The starting design is a 93-residue helical minibinder that rests mainly its fourth and fifth helices against a WG repeat-containing protein from Ruminococcus, or possibly one domain of it. Every verdict on binding here comes from a prediction of the interface, and the structures too are computed rather than measured.

The target sequence is: MVKNIKLHKNALYINDELITFDFDIDTLIVMDDKIIVLLDIPYDSSELDNIYAVNLSGKIIWRIEKVAKKFPKLRHDPYAGISMLDDKLLARQFYGQRYLIDPATGKIIERYTVGRDW

The binder begins as: SSAKLLKEAGEKMKGLMGPKYNDYIDKFVKFVMENGEAQATFNDTSLPLEERIEKVADMFFKAADISSLSEEEKEPLFKGLYYLLKDFAKAQQ

Predicted complex (target, then binder):
């Protein structure tokens, strides 16, 4: 099937289906059976866990695992970027935090910090 | 102009972060306007926008005298500079 995907602010159109989010969409990753959606969280918002997977019928399949539940001792920010790293989803927070995510389930597989020279 | 848009993004961020960071924001705006490597990095379309922005903010943190900032102060500044460049990128579109 041909996927007709259109993005406008907080709205995602998949063929003739429409899904809207509480925030504007920052990034999409189009996979064979789903679309990974990163929401653009404003500077002054306290919203976290801003990554969703949507099936081709416009239904949310999963929201990323709650980062504060898995890592309760850490301070957290919304995710600022997503990309594919091999067969995994790489989610980036500010200040060098990186999360590897299982794209099938939205579960956090691994967390690491990239070093800084400052 | 790009310079005008960048300065506007800086003034917006000053309003959001408060006066403690004003000098750093001004220095960052000047850094981006004057640093060719930072400009080349920001314009490197082979990288995702968020990666370009992170690299430019990293360049500033290495070049600027941030020794007076605690670790607790560095994180909010980095985040603010990220959003500053993101607003700038959006305004250019």
């Amino acid at each position: 099937m041909v996927k007709n995907i259109k993005l406008h602010k907080n709205a995602l159109y998949i063929n003739d289906e429409l899904i809207t989010f509480d925030f504007d969409i920052d990034t999409l990753i189009v996979m064979d059976d789903k679309i990974i959606v990163l929401l653009d969280i404003p500077y002054d918002s306290s919203e976290l866990d801003n990554i969703y997977a949507v099936n081709l019928s416009g239904k949310i399949i999963w929201r990323i695992e709650k980062v504060a539940k898995k890592f309760p001792k850490l301070r957290h920010d919304p995710y600022a970027g997503i990309s594919m790293l091999d067969d995994k989803l790489l989610a980036r927070q500010f200040y060098g935090q990186r999360y590897l995510i299982d794209p099938a389930t939205g579960k956090i597989i691994e967390r690491y910090t990239v070093g800084r020279d400052w | 102009s790009s310079a005008k848009l960048l300065k506007e993004a800086g003034e917006k961020m000053k309003g959001l972060m408060g006066p403690k960071y004003n000098d750093y924001i001004d220095k960052f705006v000047k850094f981006v306007m004057e640093n060719g490597e930072a400009q080349a990095t920001f314009n490197d379309t082979s990288l995702p926008l968020e990666e370009r922005i992170e690299k430019v903010a990293d360049m500033f943190f290495k070049a600027a005298d941030i020794s007076s900032l605690s670790e607790e102060e560095k994180e909010p500044l980095f985040k603010g500079l990220y959003y500053l460049l993101k607003d700038f990128a959006k305004a250019q579109q």

Binder Phe61, Ile66, Lys74 and Phe78 gather around target Trp118, while binder Lys79, Tyr82 and Tyr83 lie against target Phe94. The first helix covers target Tyr43. Among the salt bridges, binder Glu51 and Glu54 pair with target Arg92 and Arg98, and binder Lys86 and Lys90 share target Asp40. Each mutant alters the working design, meaning the best binder so far.

We begin with Glu54Lys+Lys74Gly, which replaces the partner of target Arg98 and a lysine resting on target Trp118. This mutant ranks worse, and we keep the starting design. Lys54 hydrogen-bonds to the backbone of target Phe94 but brings a positive charge near Arg98, while Gly74 hardly reaches the tryptophan. Repulsion, lost packing and the flexibility of glycine in a helix could all contribute.

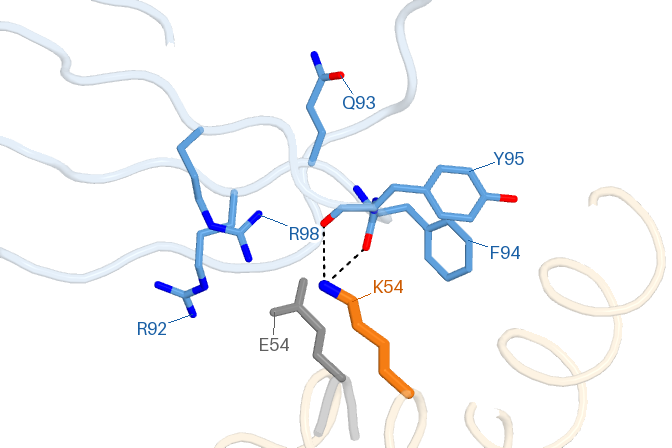
Glu54Lys is shown with the old side chain gray, the new one orange, and target residues, including Arg92, Phe94 and Arg98, blue. The close-ups each come from a single predicted structure, whose polar contacts are dashed; the discussion ignores those that don't recur across predictions.

Phe61Met+Phe78Ile exchanges two rings that touch target Trp118, the second also touching Tyr95. The pair is predicted to boost binding and enters the working design. Both new side chains keep the same partners, so the contacts offer no clear explanation. A flexible methionine or a smaller isoleucine may fit more comfortably around the tryptophan.

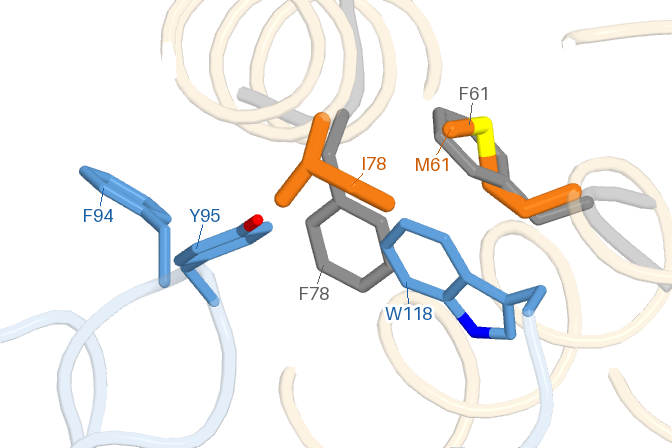
Phe61Met and Phe78Ile appear beside target Phe94, Tyr95 and Trp118.

In Asn22Ser+Glu71Gln+Tyr82Phe, the asparagine has no lasting target contact. Glu71 hydrogen-bonds to target Tyr95 and pairs with Arg116, and Tyr82 lies on target Ala80 and Phe94, hydrogen-bonding to the alanine's backbone. The ranking is essentially unchanged, so nothing is kept. Gln71 only grazes target Trp118, and Phe82 retains the packing without the hydrogen bond, which suggests that these polar contacts are dispensable.

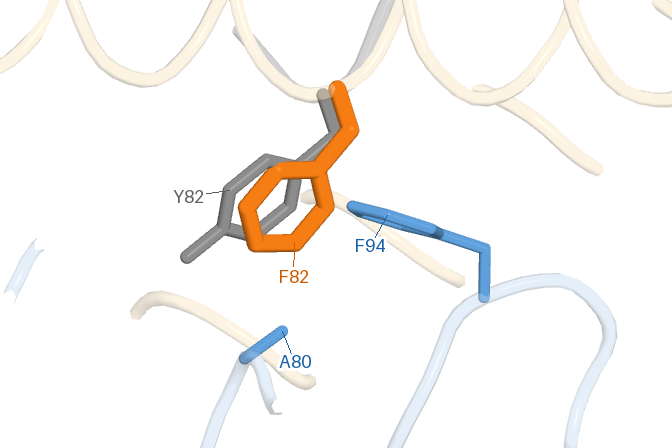
Tyr82Phe is drawn with target Ala80 and Phe94.

Leu16Lys+Glu71Lys+Tyr82Phe revisits two of those sites and also changes a first-helix leucine that touches target Tyr43. It comes out behind in the prediction and is dropped. Lys16 and Phe82 keep their packing partners, but Lys71 loses steady contact with the target. Since Phe82 is tolerated in the previous mutant, suspicion falls on the lysines: one puts charge into a hydrophobic contact, and the other may be repelled by target Arg116.

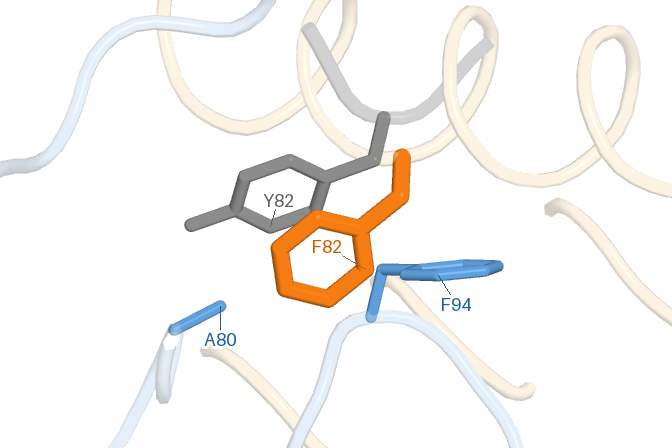
This mutant's Tyr82Phe sits beside target Ala80 and Phe94.

Ile78Phe alone restores the ring in the fifth helix, where isoleucine touches target Tyr95 and Trp118. The calculation sees little difference, and Ile78 stays. The phenylalanine contacts both residues and target Phe94 as well. With the two side chains about equal here, Met61 becomes the likelier source of the earlier gain.

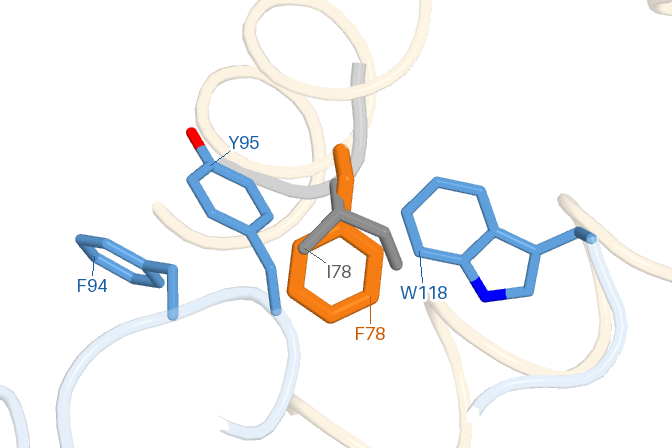
Ile78Phe faces target Phe94, Tyr95 and Trp118.

Now consider Glu54Asp+Lys74Phe. In the working design, the glutamate bridges target Arg92 and Arg98, and the lysine lies along target Tyr95 and Trp118. The combination is disfavored by the calculation and set aside. Asp54 reaches only Arg98. Phe74 keeps the lysine's partners, but nearby binder Glu71 loses its salt bridge and a hydrogen bond. Either the shorter acid or a bulky ring disturbing its neighbours could be responsible.

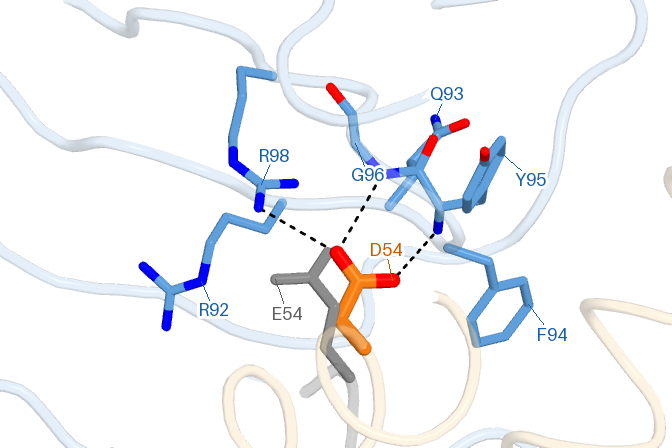
Glu54Asp is seen among target Arg92, Phe94, Tyr95 and Arg98.

Glu71Lys+Lys79Arg changes the partner of target Arg116 along with a lysine that touches target Tyr43 and Phe94 and pairs with Asp77. Together they are predicted to destabilize the complex, so neither is retained. Arg79 preserves those contacts and adds a hydrogen bond to the Tyr43 backbone, whereas Lys71 again disengages. The charge reversal at 71 is the plausible cause, though it is not tested alone.

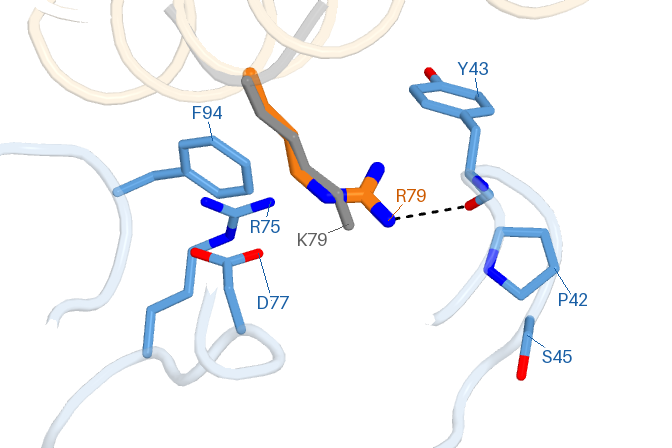
Lys79Arg is shown near target Tyr43, Arg75, Asp77 and Phe94.

Lys86Tyr replaces a fifth-helix lysine that forms salt bridges with target Asp26 and Asp40. It ranks far worse, and the lysine remains. The tyrosine hydrogen-bonds to Asp40 and leans on target Phe94, but both salt bridges disappear. A neutral ring is apparently a poor substitute for a positive charge between neighbouring carboxylates.

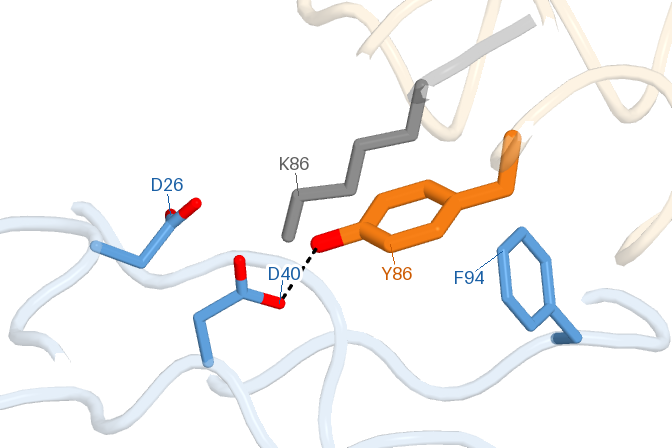
Lys86Tyr appears with target Asp26, Asp40 and Phe94.

Glu50Asp shortens an acid in the fourth helix that rests against target Ala80 and Gly81. This mutant comes out ahead in the prediction and becomes the working design. Asp50 holds both contacts and adds a salt bridge to target Arg92, while binder Glu54 trades that arginine for the backbone of target Gly96. The shorter side chain probably places its charge better for Arg92.

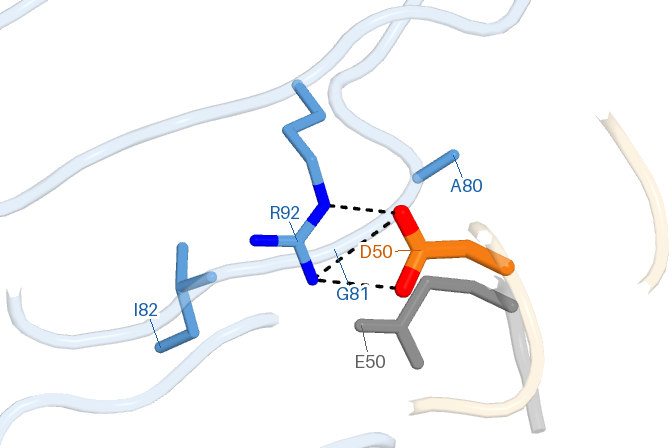
Glu50Asp lies beside target Ala80, Gly81 and Arg92.

Glu54Val+Glu71Gln+Tyr82Phe removes the acid linked to target Gly96 and Arg98, the acid linked to target Tyr95 and Arg116, and the hydroxyl of the ring on target Ala80 and Phe94. The prediction stays about level, and the working design stands. Val54 and Gln71 only brush the target, while Phe82 packs as before. Neither acid seems essential, despite its salt bridge.

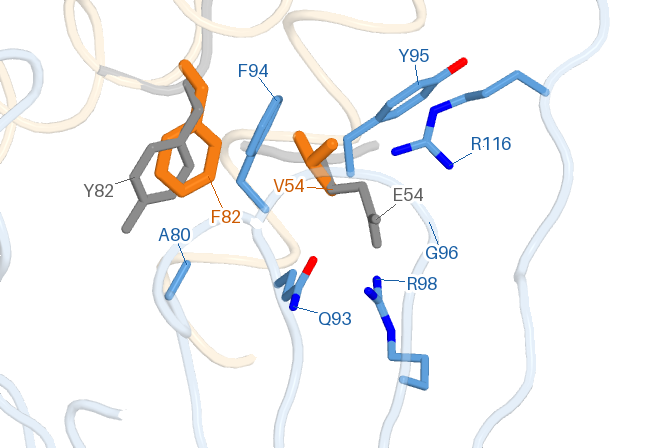
Glu54Val and Tyr82Phe are drawn with target Ala80, Phe94, Arg98 and Arg116.

With Met61Phe+Ile78Tyr, rings return to two sites on target Trp118, where the isoleucine now also touches target Phe94 and Tyr95. There is no clear change in rank, and the pair is not adopted. Both rings contact Trp118, and Tyr78 also meets Tyr95. This tempers our reading of Met61, whose advantage may depend on its neighbours.

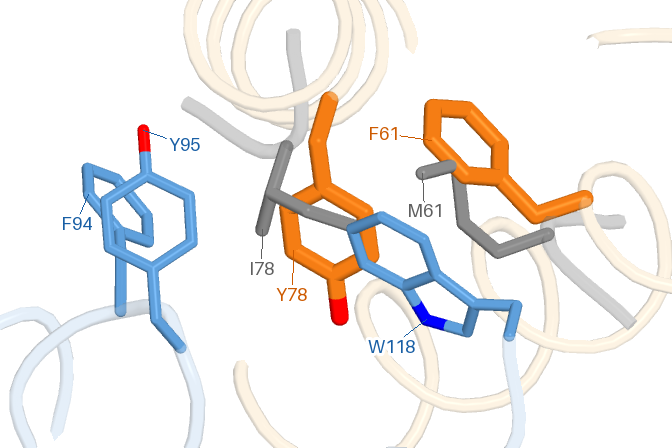
Met61Phe and Ile78Tyr are seen with target Phe94, Tyr95 and Trp118.

Lys74Ile+Ile78Thr alters the lysine on target Trp118 and that same isoleucine in the aromatic patch. The calculation has no real preference, so we carry neither forward. Ile74 still lies on the tryptophan, while Thr78 makes only glancing contact with it and target Tyr95. Position 78 looks tolerant, and position 74 may contribute more through its carbon chain than its charge.

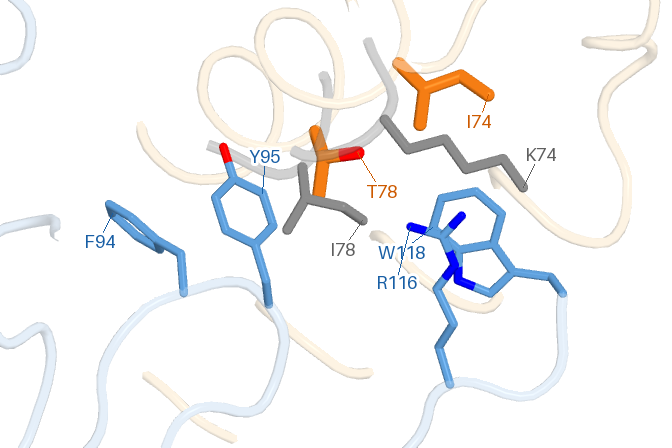
Lys74Ile and Ile78Thr appear near target Phe94, Tyr95 and Trp118.

In Met17Asn+Glu51Asp, the methionine lies against target Tyr43, and the glutamate both presses on and pairs with target Arg92. The mutant is predicted to diminish binding greatly and is discarded. Asn17 hydrogen-bonds to Tyr43 in place of packing. Asp51 keeps only the salt bridge, and binder Asp50 loses its own bridge to Arg92. Lost hydrophobic cover, a disturbed arrangement around the arginine, or both may explain the drop.

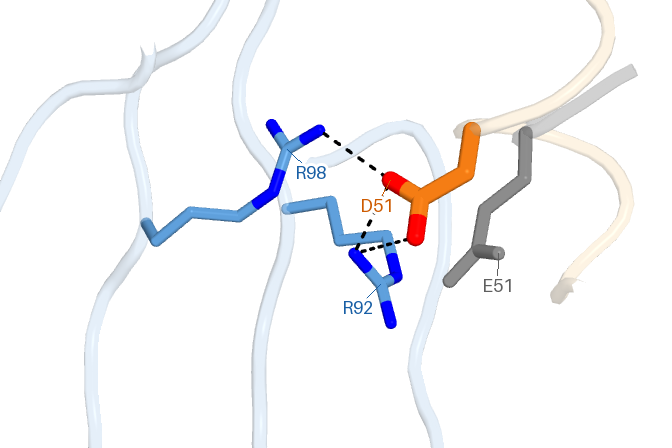
Glu51Asp is shown with target Arg92 and Arg98.

Glu54Asp by itself shortens the acid that contacts the target's Gly96 backbone and Arg98. It ranks about the same, leaving the working design as it is. The aspartate retains the salt bridge and gives up the hydrogen bond. That points toward Phe74 as the trouble in Glu54Asp+Lys74Phe, with the caution that position 50 differs between the two backgrounds.

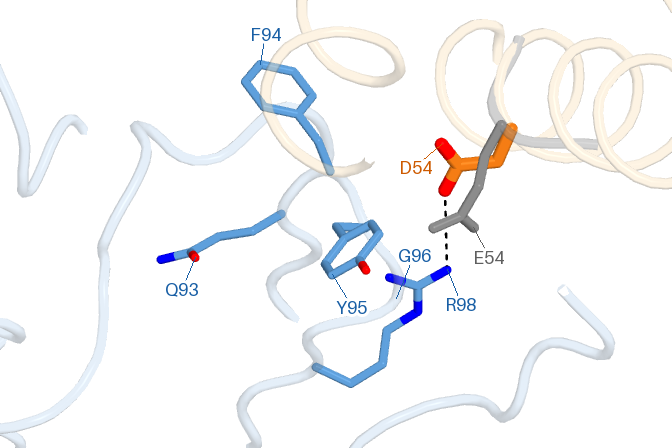
Glu54Asp sits near target Phe94, Gly96 and Arg98.

Glu75Asp+Tyr83Phe trims two fifth-helix residues. Binder Glu75 touches target Tyr95 and pairs with target Arg75, while binder Tyr83 lies on target Pro42, Tyr43 and Phe94 and hydrogen-bonds to the Ile41 backbone. Predicted binding hardly moves, and neither mutation is kept. Asp75 switches its salt bridge to target Arg116, and Phe83 preserves the packing, so the ring probably matters more than its hydroxyl.

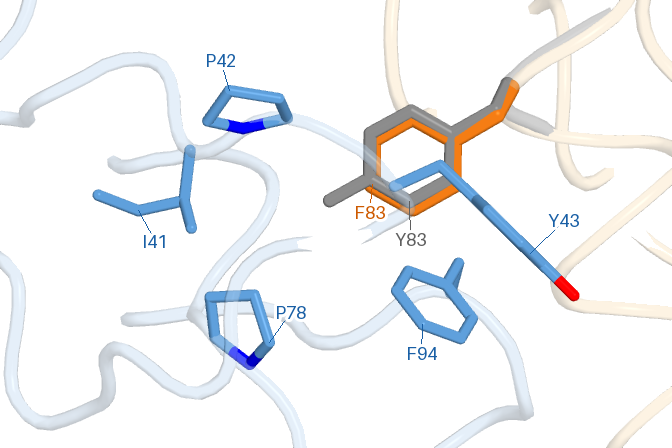
Tyr83Phe is drawn against target Ile41, Pro42, Tyr43 and Phe94.

Glu54Val+Glu71Asp+Ile78Phe changes the acids paired with target Arg98 and Arg116, plus the isoleucine on target Phe94, Tyr95 and Trp118. This combination is favored by the calculation, and all three mutations join the working design. Val54 now settles against Phe94, Phe78 touches all three aromatics, and Asp71 has no steady partner. Elsewhere, binder Pro48 meets target Arg92, while binder Met17 leaves target Tyr43 and binder Lys79 loses its salt bridge. Valine and phenylalanine may cover the aromatic patch better together, but no single mutation can take the credit.

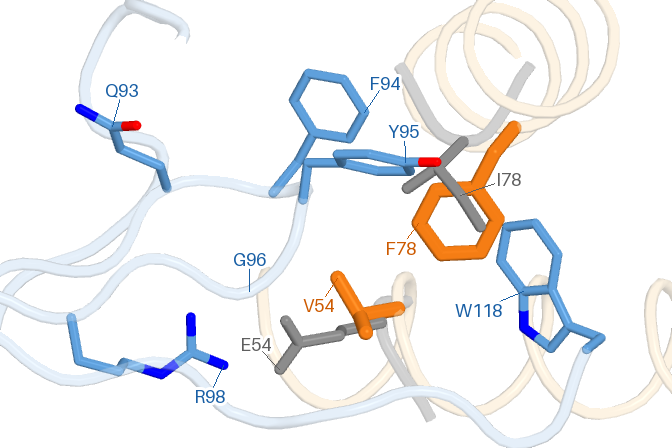
Glu54Val and Ile78Phe appear among target Phe94, Tyr95, Arg98 and Trp118.

Asp58Met+Lys86Met replaces an aspartate that hydrogen-bonds to target Trp118 and the lysine between target Asp26 and Asp40. It comes out far behind in the prediction and is rejected. Met58 touches the tryptophan without the hydrogen bond, and Met86 makes no lasting contact. As with Lys86Tyr, losing the positive charge is a likely cause, although the change at 58 may add to the cost.

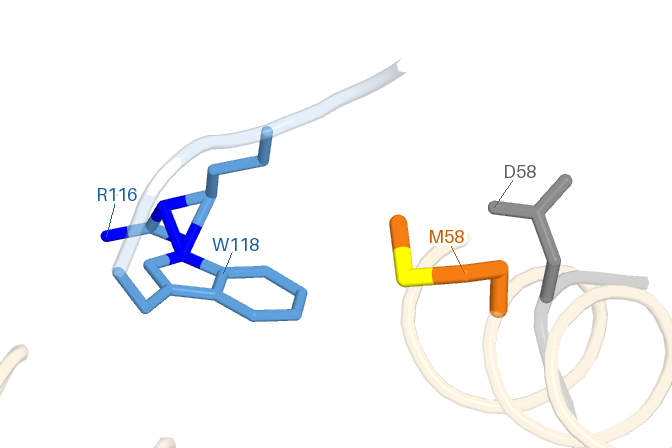
Asp58Met is seen beside target Arg116 and Trp118.

Pro48Val changes the loop proline that leans on target Arg92. The ranking holds roughly steady, and proline stays. Valine scarcely reaches the arginine, while binder Lys79 and Tyr83 gain hydrogen bonds to the target backbone. The loop contact seems either minor or readily compensated.

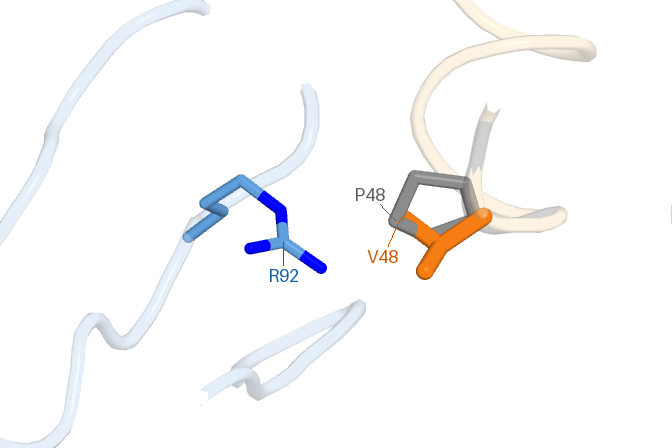
Pro48Val is shown next to target Arg92.

The best design overall is therefore the start with Glu50Asp+Glu54Val+Phe61Met+Glu71Asp, position 78 having returned to phenylalanine. It ranks far better than the starting design, and its interface is predicted with confidence.

Its sequence is: SSAKLLKEAGEKMKGLMGPKYNDYIDKFVKFVMENGEAQATFNDTSLPLDERIVKVADMFMKAADISSLSDEEKEPLFKGLYYLLKDFAKAQQ

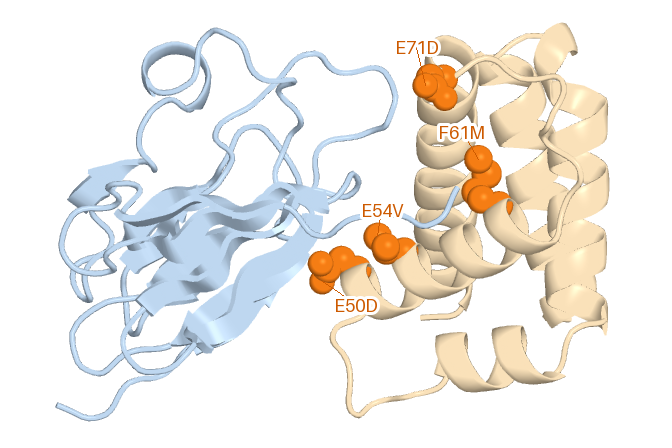
The whole final complex has the target in pale blue and the binder in pale orange, with orange spheres for the side chains that differ from the start.

So what does this target want? The predictions favor hydrophobic cover for its aromatic residues. Binder Met61, Ile66, Phe78 and the carbon chain of Lys74 surround target Trp118, with binder Asp58 supplying a hydrogen bond. Binder Val54, Phe78 and Tyr82 meet target Phe94, and binder Met13, Leu16, Lys79 and Tyr83 cover target Tyr43. Position 78 accepts several side chains, and the rings at 82 and 83 appear able to do without their hydroxyls.

Around that cover, the predictions favor a few well-placed charges: above all binder Lys86 facing target Asp26 and Asp40, and then binder Asp50 and Glu51 facing target Arg92. The salt bridges from binder positions 54 and 71 appear expendable. The clearest thing to avoid is an uncharged residue at 86. On the less direct evidence of combined mutations, the predictions also argue against lysine at 54 or 71, glycine or phenylalanine at 74, and especially asparagine at 17 together with a shortened acid at 51.